The target was the DsrE protein from Aquificota.

Target sequence: MAKKKVVSIIKSNPFGWKTFEALRQAVGMALDHQVSVVFMRDGVFALTNWNPNLIGVPSFDKSIEALGMLNARIIVNKECLGDRGITKLKDFGVEIEILSKNEICQIINEAEVVITW

Starting antibody Fv, with heavy (HC) and light (LC) chains each numbered sequentially: VH: QVQLQQSGPRLVRPSQTLSLTCAISGDSINAKGRFWSWIRQSPSRGLEWLGRTSYFSKWSNDYAVSVKSRITVNPDTSRNQFTLQLNSVTPEDTALYYCARSLIDDGLFDYWAFDYWGQGTLVTVSS VL: QSALTQPASVSGSPGQSITISCTGTSSDVLDSDDLNWYQQHPDKAPKVLLYEVSKRPSGVSSRFSGSKSGNTASLTISGLQAEDQADYHCSSRLDKKTLVFGGGTKLTVL

A model of the two together, with the target as the first chain:
């Protein structure tokens, strides 16, 4: 299986199962591919300090930790954070890159596969 | 089918180094997403996780605080095996020692669960 | 270690349901879904019975179920059978890189 550059874009808010499913898929792909996960729009709320279990959604912590172990990039859009008044992210113990729209566009342009959620 | 086959001496004198080997068949020690652990069991302490080695982009080790100053877990890719070295042993290190695997697979995360275990090696530390 | 507490023994008769508890001594120990159960017959290595609180690996009977409420996890065995006589261990991650086992529970089938 040929290693590919994959970008998974999470635009949907995290208050349903879509964000968890997106992260689970990203972990599976990171076993064989170079994966970047990009949070933008309402997806950026996934990286704030709240408890998904209280609304019946599995925690994102294990997925995000596994992505870090697998050397996947975890990226959040700077402008989307600012537009939503988000000044602090939850500490998942892994590197989260805060990038501009232009930097994210470059990452998407270099990708061989782009998946949106 | 994955099998973990253990070997090593069953008697070790106090202050010496306990060394055990776990040979892997049906899997590769450097397959991505694997964690290779040592766990011991005694009547007084039950099961006790000691530490692990894992390979992603490089080899990494994690050790339990209780043994961190004395333990080394080493992979050997050429022989598809990993070893436990426990230095400066005392009679309190007498236990049944197991090697075990856990892994990240298919987006499901049970890398804190051990799906395959070795047969166990009873190591006695006494003079 | 003492971070997870299990009863030393439980017993039951064939056909009964029994429950084995696993209680964390601090909230950090059972804060995640990384709680697992192992069955261990005499002179055998432990075998994973449940992972992530309640998930059963292929080949594990539906008589085994798990739950977690607050700082206590429970393993329930329904329709108890003679071959269920074994030691049962819980485990949970202690932090991001390490884990701990409970002290173990000996189940006797009468």
């Amino acid at each position: 299986m040929a290693k590919k550059k994959v970008v998974s874009i999470i635009k949907s808010n995290p208050f349903g199962w879509k964000t968890f499913e997106a992260l689970r898929q990203a972990v599976g792909m990171a076993l064989d591919h170079q994966v970047s996960v990009v949070f933008m729009r309402d997806g950026v709320f996934a990286l704030t300090n709240w408890n998904p279990n209280l609304i019946g959604v599995p925690s994102f912590d294990k997925s995000i930790e596994a992505l870090g172990m697998l050397n996947a990039r975890i990226i959040v859009n700077k402008e989307c954070l600012g537009d939503r008044g988000i000044t602090k992210l939850k500490d998942f113990g892994v590197e989260i890159e805060i990038l501009s729209k232009n930097e994210i566009c470059q990452i998407i342009n270099e990708a061989e596969v782009v998946i949106t959620w | 089918q994955v099998q973990l086959q253990q070997s090593g001496p069953r008697l070790v004198r106090p202050s010496q180094t306990l060394s055990l080997t776990c040979a892997i068949s049906g899997d590769s020690i450097n397959a991505k997403g694997r964690f290779w652990s040592w766990i011991r069991q005694s009547p007084s302490r039950g099961l006790e996780w000691l530490g692990r080695t894992s390979y992603f982009s490089k080899w990494s080790n994690d050790y339990a605080v209780s043994v961190k100053s004395r333990i080394t877990v080493n992979p050997d890719t050429s022989r598809n095996q990993f070893t436990l070295q426990l230095n400066s042993v005392t009679p309190e290190d007498t236990a049944l020692y197991y090697c075990a695997r856990s892994l990240i697979d298919d987006g499901l995360f049970d890398y804190w669960a051990f799906d395959y275990w070795g047969q166990g090696t009873l190591v006695t530390v006494s003079s | 270690q003492s971070a997870l507490t299990q009863p030393a023994s439980v017993s039951g008769s064939p056909g009964q349901s029994i429950t084995i508890s696993c209680t964390g001594t601090s909230s950090d120990v059972l804060d995640s879904d990384d709680l697992n159960w192992y069955q261990q017959h005499p002179d055998k290595a432990p075998k994973v019975l449940l992972y992530e609180v309640s998930k059963r690996p292929s080949g594990v009977s539906s008589r085994f179920s798990g739950s977690k409420s607050g700082n206590t996890a429970s393993l329930t065995i329904s329709g108890l059978q003679a071959e269920d006589q074994a030691d049962y261990h819980c485990s949970s991650r202690l932090d991001k890189k390490t884990l701990v086992f409970g002290g173990g529970t000996k189940l006797t089938v009468l």

All structures were computed, so every binding effect is a prediction rather than a measurement.

## Design 1

The variant carrying HC S54Y, F56A and F109P was predicted to bind more tightly than the starting antibody. HC Y54 and P109 packed against target M69 and K62, respectively, where their predecessors had made no lasting contact. HC A56 gave up target M69 but kept L70. No single mutation could be credited, and all three entered the working design.

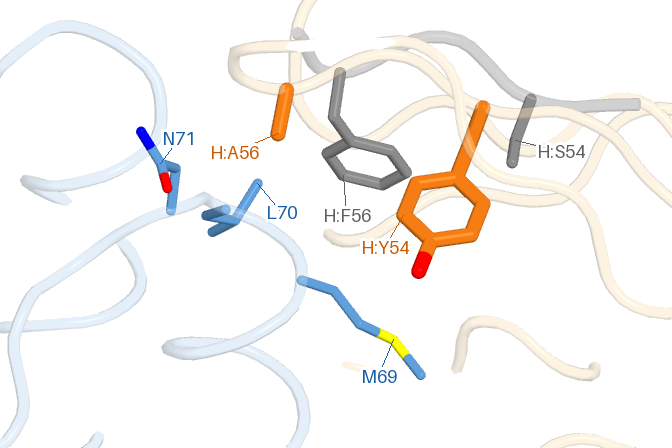
HC F56A and S54Y near target M69, L70 and N71, with old side chains gray, new ones orange and target residues blue. The close-ups each come from a single predicted structure, whose polar contacts are dashed; the text goes by what most predictions agree on, which may be fewer bonds.

## Design 2

On this prediction, HC F35A and R52Y with LC D34R made binding far weaker. HC F35 had rested on target M69, HC R52 had grazed it, and LC D34 had formed a salt bridge with target K62. The variant could not be placed reliably, so repulsion between the new arginine and that lysine remained only a possible cause. The mutations were discarded.

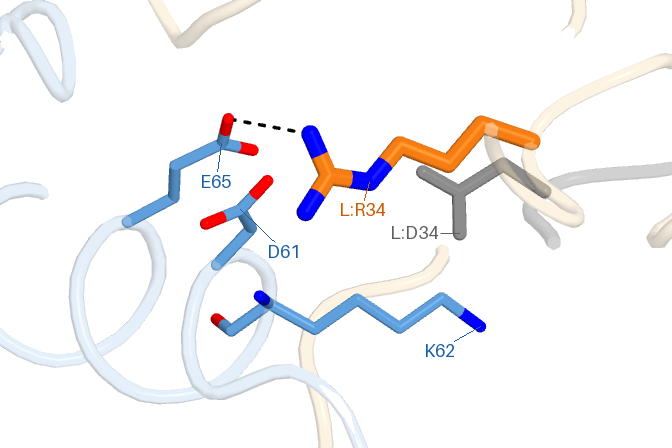
LC D34R near target D61, K62 and E65.

## Design 3

In the models, HC S57D appeared to boost binding. The serine in CDR-H2 had hydrogen-bonded to target N71, whereas aspartate formed a salt bridge with target K3. Pairing opposite charges probably supplied the gain, and the mutation was kept.

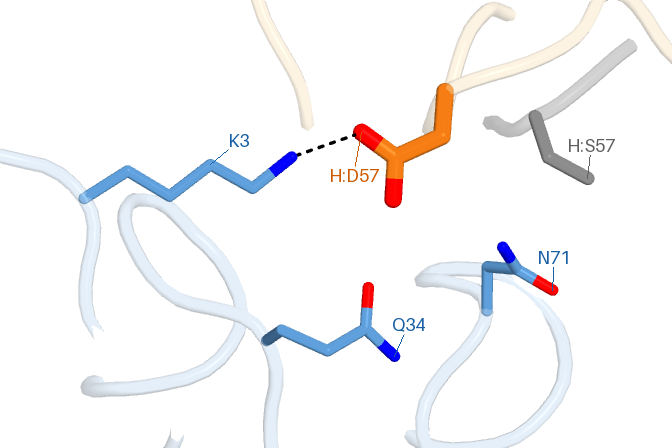
HC S57D near target K3, Q34 and N71.

## Design 4

With LC K96I, the complex was expected to form more readily. The CDR-L3 lysine had touched target E65, F92 and G93 and hydrogen-bonded to the D91 backbone. Isoleucine lay against helical target residues E65 and M69, and LC R93 gained a salt bridge to target D61. A branched hydrocarbon plausibly suited the nonpolar methionine, and it joined the working design.

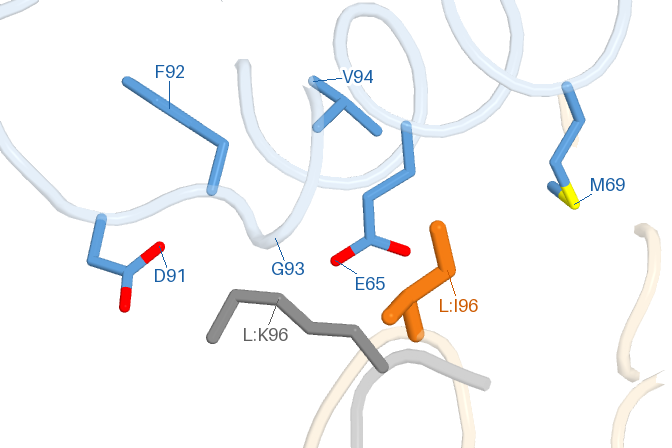
LC K96I near target E65, M69 and D91 to V94.

## Design 5

After HC D106M, the binder showed a loss in predicted affinity. The CDR-H3 aspartate had lacked a steady partner, and methionine only brushed target R24, G28 and L31. Meanwhile, LC R93 lost its bridge to target D61, and LC D34 sat near the like-charged target E65. These electrostatic costs may have outweighed the marginal packing, and aspartate stayed.

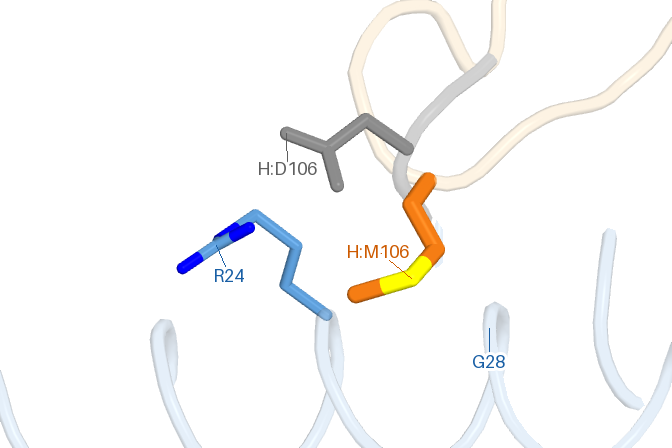
HC D106M near target R24 and G28.

## Design 6

The HC F35L variant was computed to bind more tightly than the working design. Both CDR-H1 side chains packed against target M69, but HC I104 now reached it too, and the LC D33 backbone hydrogen-bonded to target K62. Although HC P109 and LC D34 lost packing, the smaller leucine may have let its neighbors settle around the methionine. It was carried forward.

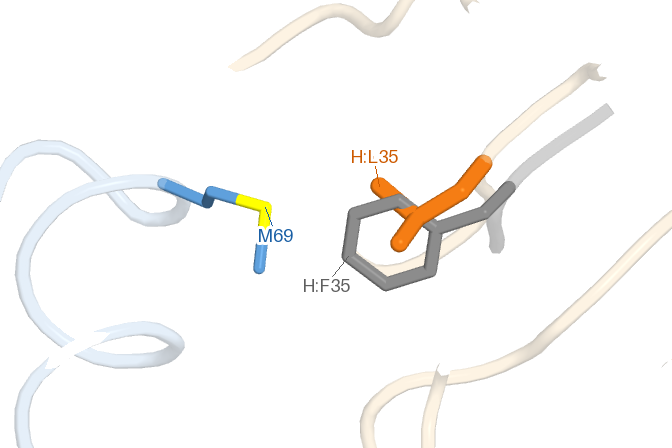
HC F35L beside target M69.

## Design 7

According to the prediction, HC Y111S made binding much weaker. The CDR-H3 tyrosine had spanned target K62, E65 and M69 and hydrogen-bonded to E65. Serine retained only the M69 contact. It also carried a hydroxyl, but was apparently too short to replace the ring's reach and surface. Tyrosine was retained.

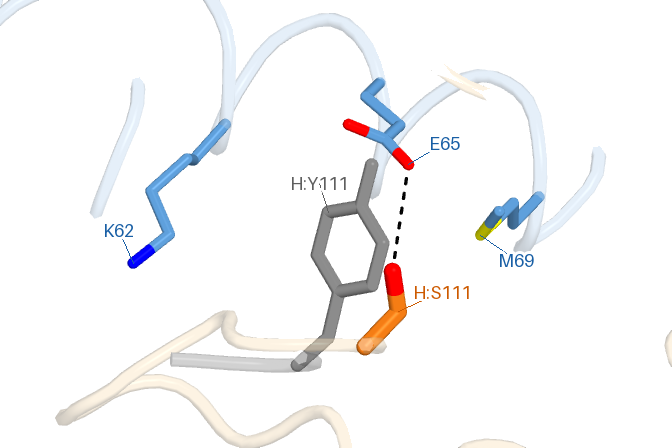
HC Y111S near target K62, E65 and M69.

## Design 8

As modeled, HC D57L and Y111F with LC D95N appeared to compromise binding severely. HC L57 touched target N71 but lost the hydrogen bond to it and the bridge to K3. HC F111 still packed on the target helix but had no hydroxyl for E65, and LC N95 found no stable partner. The lost polar bonds were likely causes, though their shares could not be separated. None of the mutations was kept.

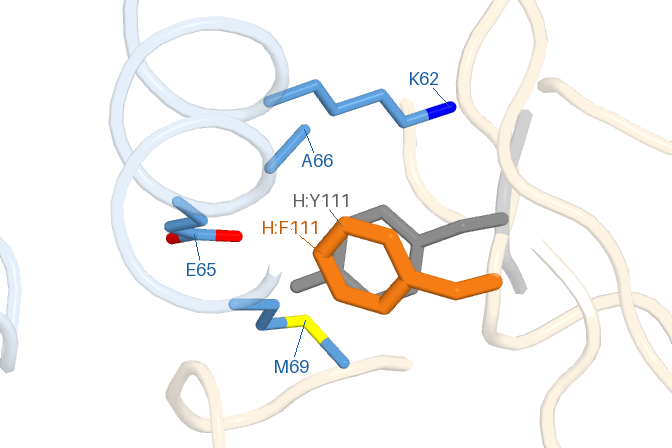
HC Y111F near target K62, E65, A66 and M69.

## Design 9

Once the binder carried HC Y54A, the complex was predicted to form less readily. Alanine lost the CDR-H2 tyrosine's packing against target M69, and HC K32 lost a hydrogen bond to the target L70 backbone. As serine had also fallen short here, the position seemed to need a large side chain. Tyrosine remained.

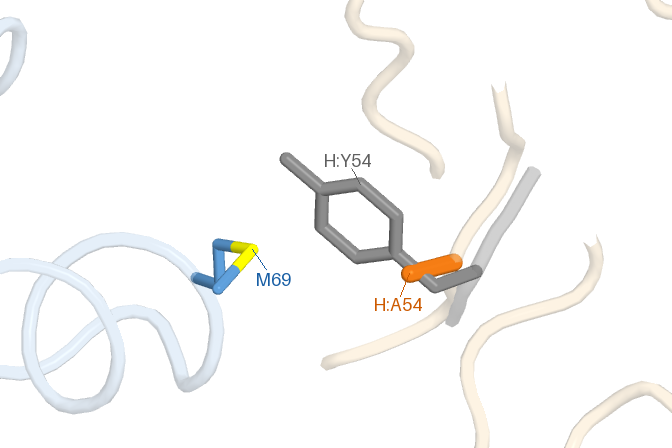
HC Y54A beside target M69.

## Design 10

After LC S32Q, predicted affinity was about level with the working design. The CDR-L1 serine had skimmed target N53, whereas glutamine hydrogen-bonded to target S59. Its neighbors gained bonds to target N51 and N53, but LC D33 lost its bond to target K62. The exchanges may have canceled, and the mutation was not adopted.

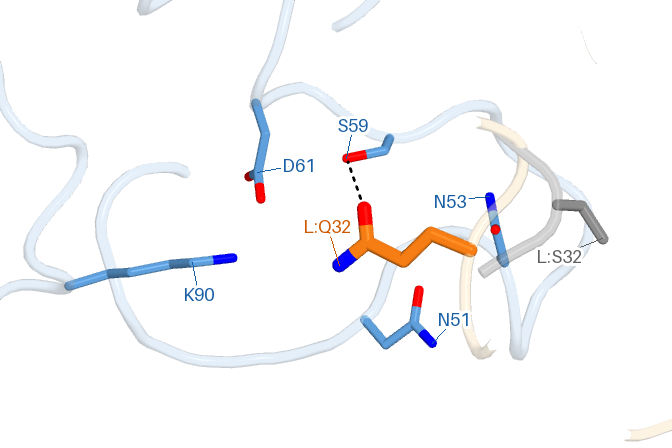
LC S32Q near target N51, N53 and S59.

## Design 11

The variant with HC A56V, HC D110E and LC I96L bound less tightly in the prediction than the working design. Each position kept its target partners: L70, K62, and E65 with M69, respectively. Elsewhere, HC K32 traded target A30 and L70 for a salt bridge to target D32, and HC D106 gained one to target R24. These contacts did not clearly explain the loss, and the set was dropped.

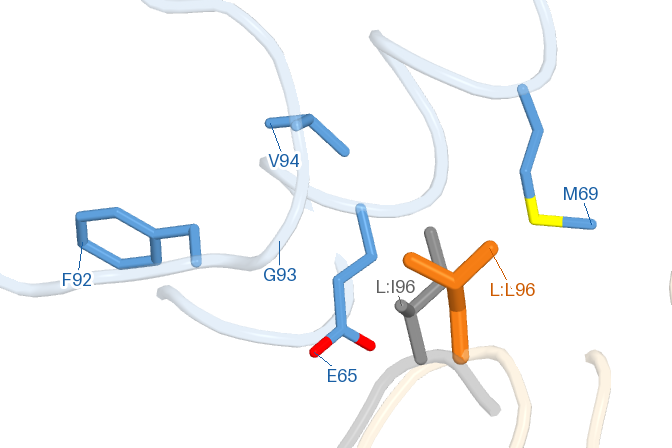
LC I96L near target E65, M69 and F92.

## Design 12

On this prediction, the reversion LC I96K made binding weaker. Lysine left target E65 and M69 for the target loop at D91 to G93, and HC Y111 lost its packing on target E65. This supported the inference from Design 4 that nonpolar contact with the helix served better. Isoleucine stayed.

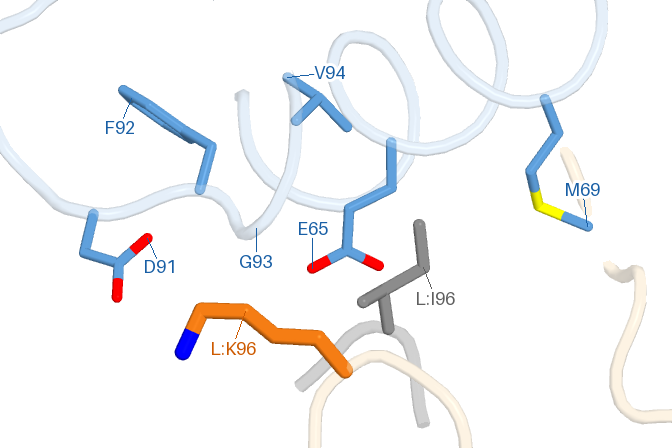
LC I96K near target E65, M69 and D91 to V94.

## Design 13

In the computed complex, LC D95K appeared to compromise binding. The CDR-L3 aspartate had only grazed target E65, and lysine made no persistent contact despite its complementary charge. The adjacent LC I96 lost target E65 and M69, suggesting that the loop had been disturbed. The mutation was set aside.

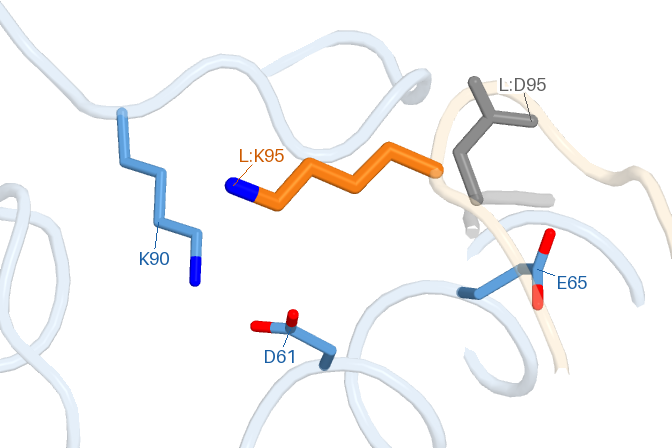
LC D95K near target D61, E65 and K90.

## Design 14

With HC L35H, HC K58Y and LC S32L, the complex was expected to form far less readily. HC H35 still met target M69, HC Y58 turned a glancing contact with target N71 into packing, and LC L32 lost a faint contact with target N53. HC I104 also left target M69. Polar histidine may have suited that nonpolar patch poorly, but its effect was not isolated. The working design stood.

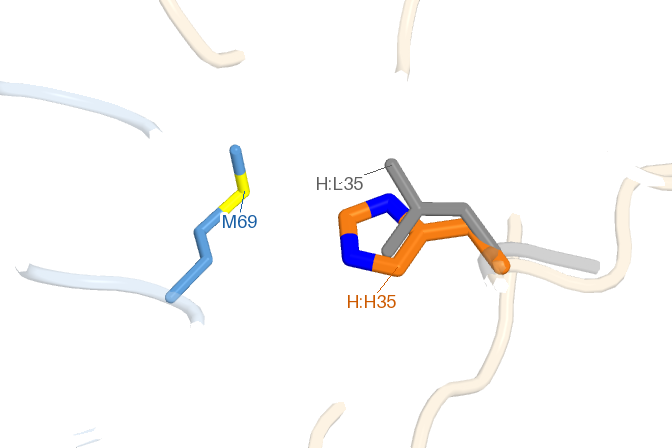
HC L35H beside target M69.

## What the predictions favored

The best design carried HC F35L, S54Y, F56A, S57D and F109P with LC K96I, and was predicted to bind far more tightly than the starting antibody.

Final sequences: VH: QVQLQQSGPRLVRPSQTLSLTCAISGDSINAKGRLWSWIRQSPSRGLEWLGRTYYADKWSNDYAVSVKSRITVNPDTSRNQFTLQLNSVTPEDTALYYCARSLIDDGLPDYWAFDYWGQGTLVTVSS VL: QSALTQPASVSGSPGQSITISCTGTSSDVLDSDDLNWYQQHPDKAPKVLLYEVSKRPSGVSSRFSGSKSGNTASLTISGLQAEDQADYHCSSRLDIKTLVFGGGTKLTVL

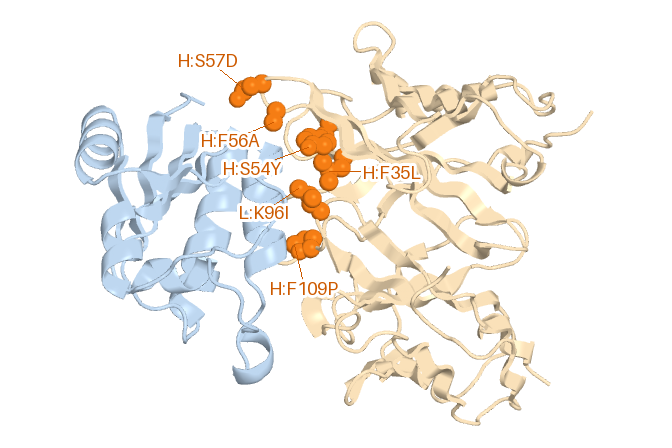
The final complex, with the target pale blue, the binder pale orange and side chains that differ from the start as orange spheres.

The predictions favored nonpolar packing around target M69 and L70, using aliphatic HC L35, HC I104 and LC I96 and the large ring of HC Y54. At HC 111 they favored tyrosine, which both covered the helix and hydrogen-bonded to target E65.

Around this patch, the preferred design paired opposite charges: HC D57 with target K3, HC D110 and LC E52 with target K62, and LC R93 with target D61 and E65. HC K32 and LC D33 added hydrogen bonds to the target backbone.

The models disfavored shrinking HC Y54 or Y111 and placing lysine at LC 95 or 96 or methionine at HC 106. Less certainly, because other mutations accompanied them, they argued against histidine at HC 35 and against removing the acids at HC 57 and LC 34.